# Editing a nanobody against DegU

The target is the transcriptional regulatory protein DegU from Streptomyces.

Target sequence: MKPLTENHPLDFSCLTGREVEVLLLLASGEQNRRLARHLGIAERTIRAHTASIVRKLRLKSRFEAAIVAHLYADDIKDLETTQQRSAA

Starting nanobody, numbered sequentially along the chain: EVKLVESGGGLVQPGGSLRLSCAASGSTSSISIMGWYRQTPGKQRDLVADIFGEGYTLYGDSVKGRFTISRDNTKNTVYLQMNSLKPEDTAVYYCYGWTLDKKNYWGQGTQVTVSS

Structure prediction before any mutation:
């Protein structure tokens, strides 16, 4: 079951800056080994951030996280367009 | 605070090239992502390219293979080399910065027009 924003808004504010960075990169669809090489960090660090992201956003998998990153990149970055949504 | 200033926009014929520049000043040490977005009237802005602190790059699907983002960290400047320009690339291009404390910064925008 994929609870992608149907009556359950995703709350990206609970992510750290590093978790936001990793989440945005998951939209690329690249394997963790390649992301780790490109970012200059260990593969295990990518896995740890991914697991934390999945848990904090209450997703089922890395695949769901990649979909969320693709669909909601602007919200994840907290761009100006998100300020037009209801603040409530 | 971070201030972003774009340059390099203009009018170009289809198939031509332009190079955009964006210089960052102020509290630049915390910038993790820099990049470019573009917007046409009546539409949402679209990601053109992001570059992350270690040099990892992401591109919008419509510009892959034609545009190249690069970053000079010693000058706190990002560049967008735009080749093989099409009329569909006509837009206001905004420099974008994102810091690790999750704050966004925008330039004022520069117009790119691709027309015969």
């Amino acid at each position: 079951m994929k609870p992608l924003t149907e009556n359950h808004p995703l709350d990206f504010s609970c992510l750290t800056g590093r978790e936001v960075e990793v989440l945005l990169l998951l939209a690329s669809g690249e394997q963790n080994r390649r992301l780790a090489r490109h970012l200059g960090i260990a593969e295990r660090t990518i896995r740890a951030h991914t697991a934390s992201i999945v848990r904090k956003l209450r997703l089922k998998s890395r695949f769901e996280a990649a979909i969320v990153a693709h669909l909601y990149a602007d919200d994840i970055k907290d761009l100006e367009t998100t300020q037009q949504r209801s603040a409530a | 605070e971070v201030k972003l200033v774009e340059s390099g926009g203009g009018l170009v014929q289809p198939g031509g090239s332009l190079r955009l520049s964006c210089a960052a000043s102020g509290s630049t040490s915390s910038i993790s992502i820099m990049g470019w977005y573009r917007q046409t009237p009546g539409k949402q802005r679209d990601l053109v390219a992001d570059i992350f602190g270690e040099g990892y790059t992401l591109y919008g699907d419509s510009v892959k293979g034609r545009f190249t983002i690069s970053r000079d960290n010693t000058k706190n400047t990002v560049y967008l080399q735009m080749n093989s320009l099409k009329p569909e690339d006509t837009a206001v291009y905004y420099c974008y910065g994102w810091t690790l404390d999750k704050k966004n910064y925008w330039g004022q925008g520069t117009q790119v027009t691709v027309s015969s």

Every structure and outcome here comes from computation, and none has been measured.

## 1. N104D

The predicted effect of N104D on binding is strongly unfavorable. In the starting design, CDR3 residue Asn104 hydrogen bonds to the backbone of the target's Lys77 and Asp78 and rests against Leu79.

The variant has no reliable bound pose, so the explanation is an inference. Aspartate is nearly the same shape as asparagine, but it cannot donate a hydrogen bond to a backbone carbonyl, and it brings negative charge toward the target's Asp78. The starting design stays.

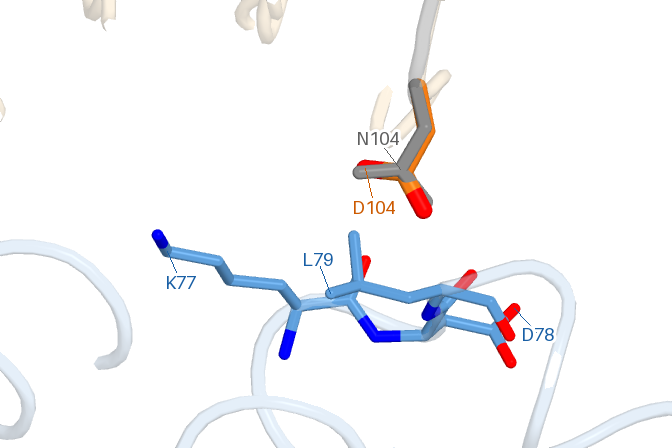
N104D laid onto the earlier pose, with the old side chain in gray, the new one in orange, and target residues Lys77, Asp78 and Leu79 in blue. Dashes in these pictures mark polar contacts in a single prediction; the description keeps to bonds found in a majority of the models.

## 2. L100R

With L100R built into the nanobody, the target is predicted to find it a tighter partner. Leu100, in CDR3, only grazes the target's Gly17. Arginine reaches further and forms a salt bridge with the target's Glu21, while also approaching the like-charged Arg18. In this setting, the attraction seems to outweigh the repulsion. L100R is carried forward in the best design so far.

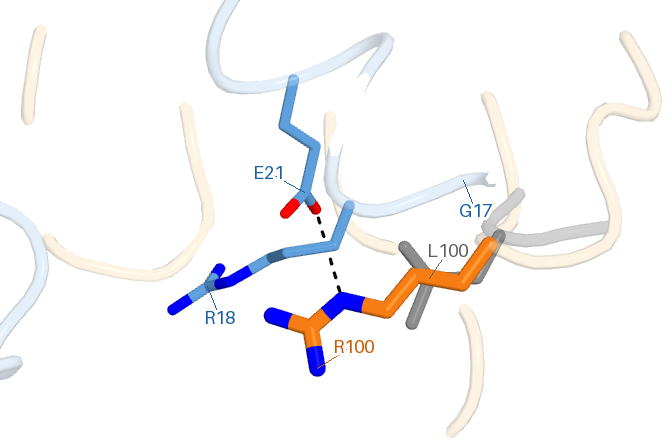
L100R beside target residues Gly17, Arg18 and Glu21.

## 3. E54L, R100A, K102R

This variant is expected to bind less strongly than the best design so far. Alanine at binder position 100 gives up the Glu21 salt bridge and hardly reaches Gly17. Nearby, Lys102 hydrogen bonds to the backbone of the target's Ser13 and Leu15 and lies against Gly17; Arg102 instead bonds to the backbone of Phe12 and Leu15 and leans on Val20.

In CDR2, Leu54 touches the target's His38 and Leu39, as Glu54 did. Elsewhere, the binder's Trp98 gains contact with Lys77, and its Tyr56 loses a hydrogen bond to Glu30. The missing salt bridge is a plausible cost, but the edits cannot be separated. None is kept.

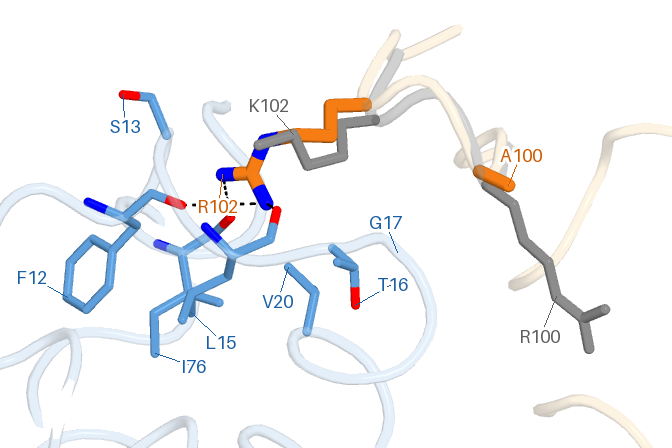
K102R and R100A with target residues including Phe12, Ser13, Leu15, Gly17 and Val20.

## 4. I33R, F52L, E54S

Together, I33R, F52L and E54S are predicted to leave the nanobody binding far less tightly. No dependable pose emerges. Before the edits, Phe52 in CDR2 covers the target's Leu24 and Leu25, Glu54 lies against His38 and Leu39, and Ile33 in CDR1 just brushes Leu24. A long, charged arginine may be hard to accommodate beside that nonpolar patch, though the other edits could contribute. All are dropped.

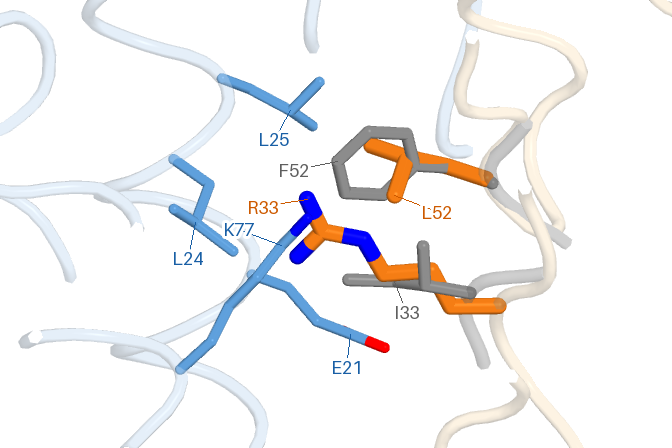
I33R and F52L laid onto the earlier pose, near target residues Glu21, Leu24, Leu25 and Lys77.

## 5. E54R, W98F, K102Y

These substitutions sharply reduce predicted affinity and leave the binding geometry uncertain. In the best design so far, Trp98 in CDR3 spreads across Gly17, Val20 and Glu21 on a target helix. Glycine leaves room for a broad ring, and phenylalanine may fill that room less well. Tyrosine also removes the amine that Lys102 can offer to the target's backbone, while arginine reverses the binder's charge next to His38. The edits are discarded.

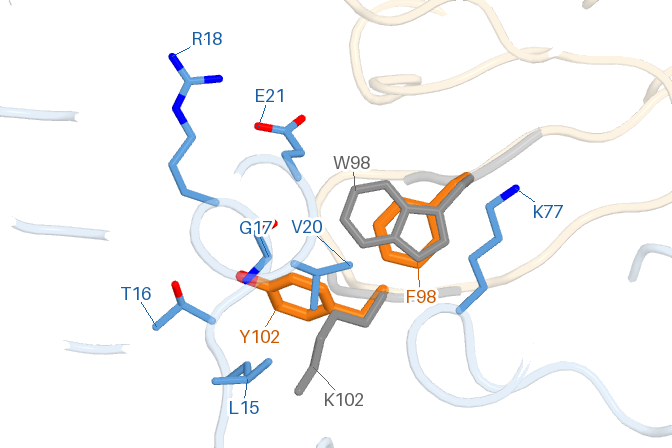
K102Y and W98F laid onto the earlier pose, with target residues including Leu15, Gly17, Val20 and Glu21.

## 6. Y56P, W98F, N104K

Y56P with W98F and N104K is computed to be very unfavorable for binding, with no trustworthy pose. Tyr56 in CDR2 had been packing against the target's Leu25, Ser28, Glu30 and His38, with hydrogen bonds to Ser28 and Glu30. Proline has neither its aromatic ring nor its hydroxyl, and it constrains the loop. With the Trp98 ring shrunk and the Asn104 amide gone too, several parts of the interface may suffer at once. The best design so far is unchanged.

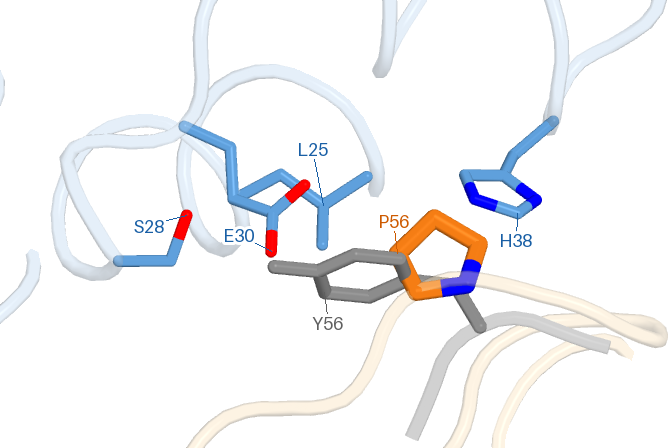
Y56P near target residues Leu25, Ser28, Glu30 and His38.

## 7. S32H, D50Y, W98M

The modelled effect of S32H, D50Y and W98M is a large loss of binding. The binder's Ser32, in CDR1, hydrogen bonds to the target's Glu21, and Asp50, in CDR2, forms a salt bridge with Lys77. Histidine may crowd the first site, and tyrosine removes the charge from the second. Methionine, meanwhile, swaps the flat Trp98 ring for a flexible chain. The variant cannot be placed with confidence, so these remain possibilities, and it is set aside.

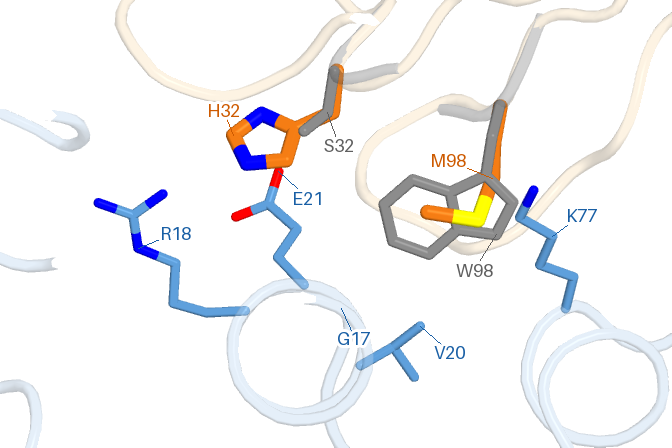
W98M and S32H laid onto the earlier pose, with target residues including Gly17, Val20 and Glu21.

## 8. Y56L, Y96R, R100K

Given Y56L, Y96R and R100K, the nanobody is expected to be a much looser partner, and its pose is unresolved. Tyr96, at the base of CDR3, had rested against the target's Lys77 and Leu79, so arginine there would put one positive charge near another. Leucine cannot make the Tyr56 hydrogen bonds to Ser28 and Glu30. Lysine keeps the charge that Arg100 presents to Glu21, but with a shorter reach. None of the edits carries forward.

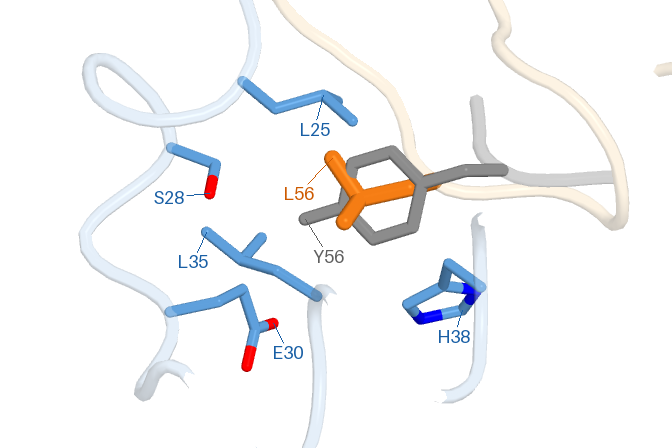
Y56L among target residues Leu25, Ser28, Glu30, Leu35 and His38.

## 9. Y56T, K102S, Y105A

This variant is predicted to bind far less strongly, and no convincing complex forms. Threonine is probably too short to span from the target's Leu25 to His38 as Tyr56 does. Serine likewise may not reach the Ser13 and Leu15 backbone that Lys102 engages. Tyr105 in CDR3 has no consistent target contact, so the contacts say nothing about its part. The edits are not retained.

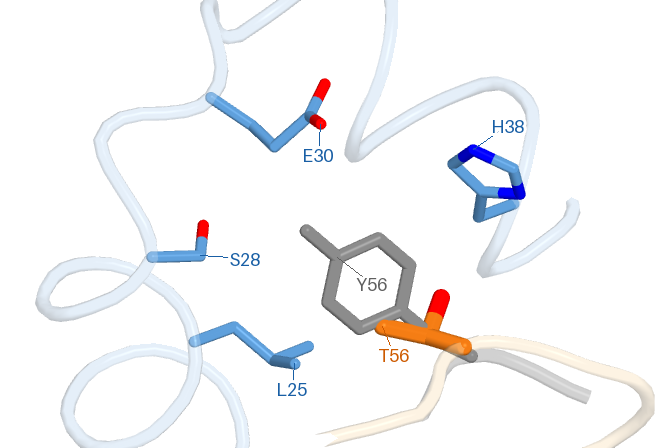
Y56T laid onto the earlier pose, near target residues Leu25, Ser28, Glu30 and His38.

## 10. R100K, K102T, N104M

In the prediction, R100K, K102T and N104M leave the nanobody holding the target far less tightly. There is no reliable pose to inspect. The binder's Lys102 and Asn104 hydrogen bond to the target's backbone at separate sites, Ser13 and Leu15 for one and Lys77 and Asp78 for the other. Short threonine and nonpolar methionine could release both, while Lys100 may alter the pairing with Glu21. The best design so far still carries only L100R.

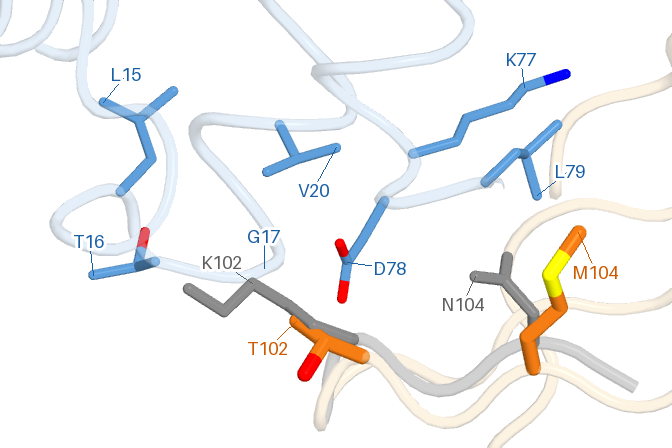
K102T and N104M laid onto the earlier pose, with target residues including Leu15, Gly17, Lys77, Asp78 and Leu79.

## 11. F52I, E54S, L58R

These CDR2 substitutions enhance predicted affinity. Ile52 keeps the contact that phenylalanine had with the target's Leu24 and Leu25. Position 54 trades packing against His38 and Leu39 for a hydrogen bond between its own backbone and that of His38. Leu58 had only skimmed Leu24 and Ser28, and Arg58 now sits near the target's like-charged Lys77.

The binder's framework residue Tyr37 gains contact with Asp74, while Tyr56 loses its Ser28 hydrogen bond and all contact with Glu30. A smaller residue at 52 may let the loop settle differently, but these mixed changes do not clearly explain the gain. All three edits join L100R in the best design so far.

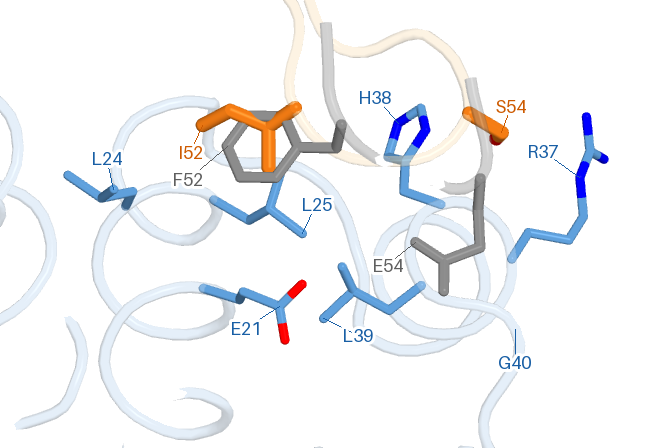
E54S and F52I with target residues including Leu24, Leu25, His38 and Leu39.

## 12. I33V, G53T, R58Y

I33V with G53T and R58Y is modelled as highly unfavorable for binding, without a credible pose. The binder's Ile33 now packs against the target's Lys77, and valine would trim that contact. Gly53 lies at the edge of the target's His38 and Leu39, where threonine could crowd the interface or strain the CDR2 turn. Tyrosine at 58 removes a like charge near Lys77 but adds a rigid ring. The edits are dropped.

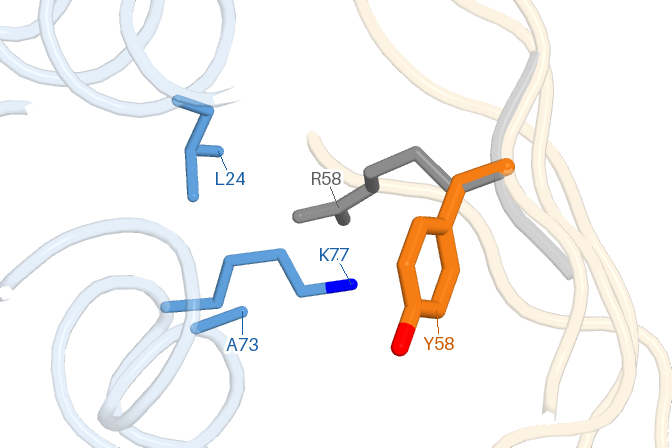
R58Y laid onto the earlier pose, near target residues Leu24, Ala73 and Lys77.

## 13. I52F, R58K, N104S

The computed effect of I52F, R58K and N104S on binding is strongly unfavorable, and the pose becomes uncertain. Phenylalanine has already been accommodated against the target's Leu24 and Leu25, and Lys58 preserves the charge of Arg58. That makes N104S a reasonable suspect, though it is not isolated: serine may be too short to reach the Lys77 backbone and Leu79 as asparagine does. Nothing is carried forward.

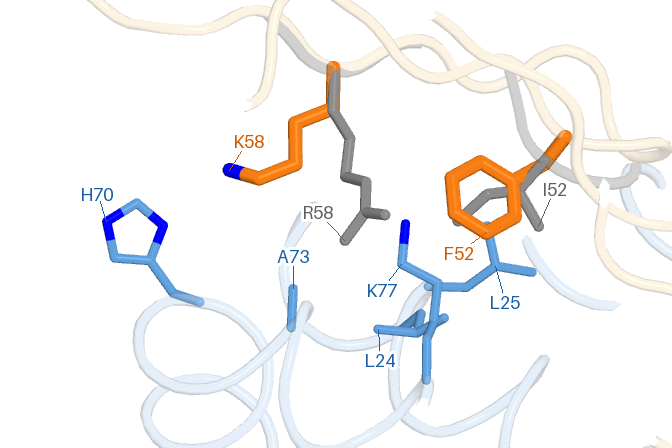
I52F and R58K laid onto the earlier pose, with target residues including Leu24, Leu25, Ala73 and Lys77.

## 14. S54Y, G55Q, Y56R

With S54Y, G55Q and Y56R in place, the target is predicted to find the nanobody a far looser partner. No well-defined pose remains. This stretch of CDR2 had met the target's His38 through the Ser54 backbone, a light touch from Gly55, and the Tyr56 ring, which also covers Leu25 and Ser28. Extra bulk, the loss of a flexible glycine and the loss of that ring could each disturb the fit. The best design so far stands.

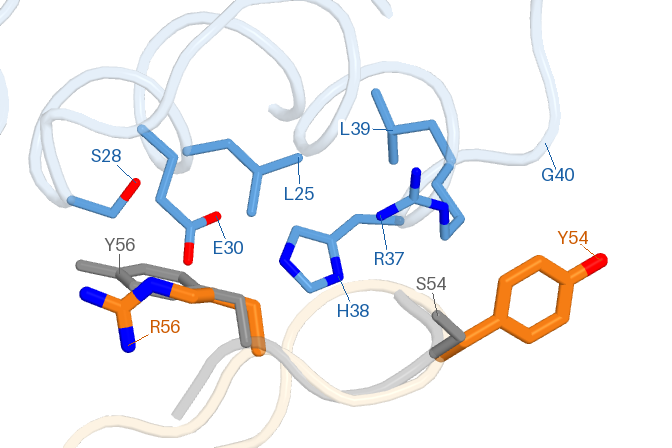
Y56R and S54Y with target residues including Leu25, Ser28, His38 and Leu39.

## 15. R100L

The R100L variant is expected to bind less strongly. Leucine still touches the target's Glu21, but it forms no salt bridge and loses the contact with Gly17. The binder's Ile52 also slips away from Leu24. Removing the like charge near Arg18 apparently does not compensate here, in line with the second variant. Arg100 stays for this round.

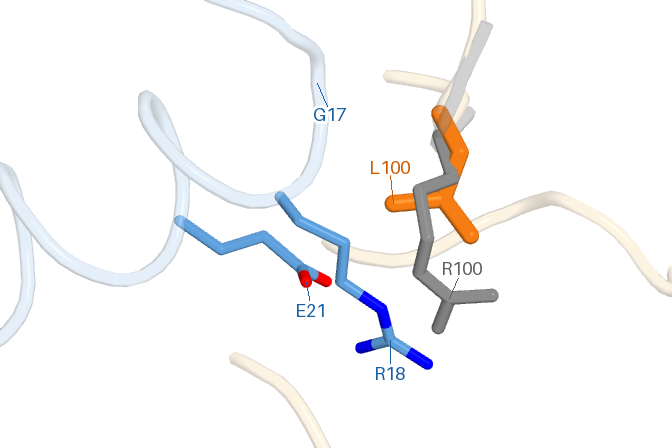
R100L beside target residues Gly17, Arg18 and Glu21.

## 16. S54E, R58K, R100L

Together, S54E, R58K and R100L are predicted to leave the nanobody binding more tightly. Glu54 keeps the backbone hydrogen bond to the target's His38 and adds packing against it. Lys58 lightly touches Ala73, without the close approach to Lys77 that arginine made. Leu100 again rests on Glu21 with no salt bridge.

Since R100L alone lowers predicted binding, the gain appears to depend on S54E, R58K or both, perhaps through extra packing and less repulsion. All three edits are kept.

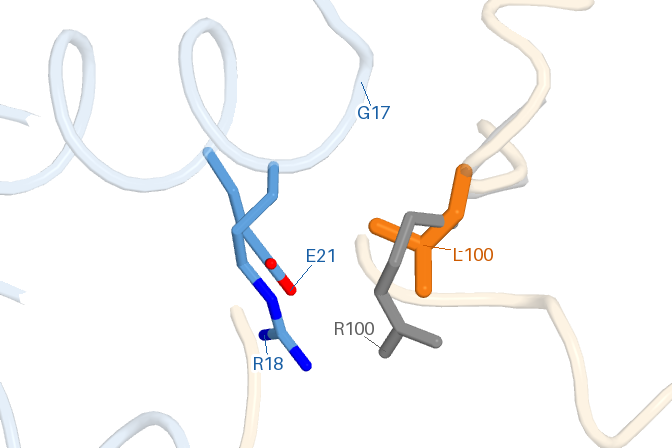
R100L, as modelled in this variant, near target residues Gly17, Arg18 and Glu21.

## The overall best design

Variant 16 is the best overall: EVKLVESGGGLVQPGGSLRLSCAASGSTSSISIMGWYRQTPGKQRDLVADIIGEGYTKYGDSVKGRFTISRDNTKNTVYLQMNSLKPEDTAVYYCYGWTLDKKNYWGQGTQVTVSS

It differs from the start only by F52I and L58K, yet its predicted binding is far better and its interface is modelled with confidence.

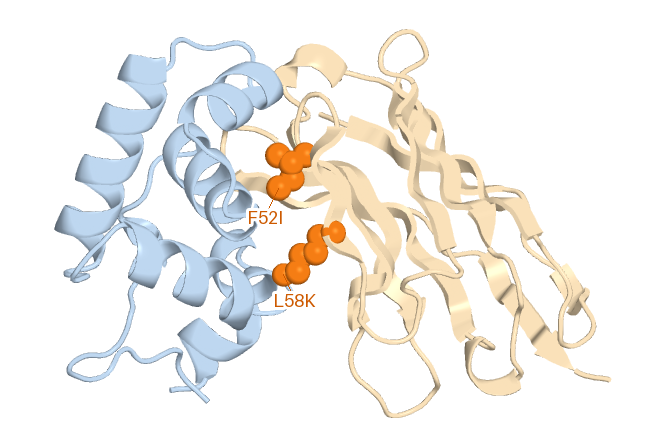
The whole final complex, with the target in pale blue, the binder in pale orange, and the side chains changed by F52I and L58K as orange spheres.

## What the predictions favor against DegU

Around the target's Lys77, the predictions favor a mix of charge, hydrogen bonding and packing. The binder's Asp50 supplies a salt bridge, Tyr37 hydrogen bonds to Asp74 and Lys77, and Ile33 and Tyr96 pack against the lysine. Asn104 engages the Lys77 and Asp78 backbone, and the clearest warning is against making it acidic.

Along the target helix from Gly17 to Ser28, they favor a broad tryptophan at binder position 98, a small hydrogen-bonding serine at 32, a nonpolar isoleucine at 52 and tyrosine at 56. Lys102 provides a long hydrogen-bond donor for the Ser13 and Leu15 backbone. Every variant replacing Tyr56, Trp98 or Lys102 fares worse, although always alongside other edits.

Other positions depend on their neighbors. Arginine at 100 beats leucine in both direct comparisons, yet the best design uses leucine, together with Glu54 against the target's His38 and Lys58 near Ala73. The predictions favor adjusting these positions as a group, while avoiding positive charge crowded against Lys77, bulky replacements for the CDR2 glycines, and the loss of the aromatic and backbone contacts.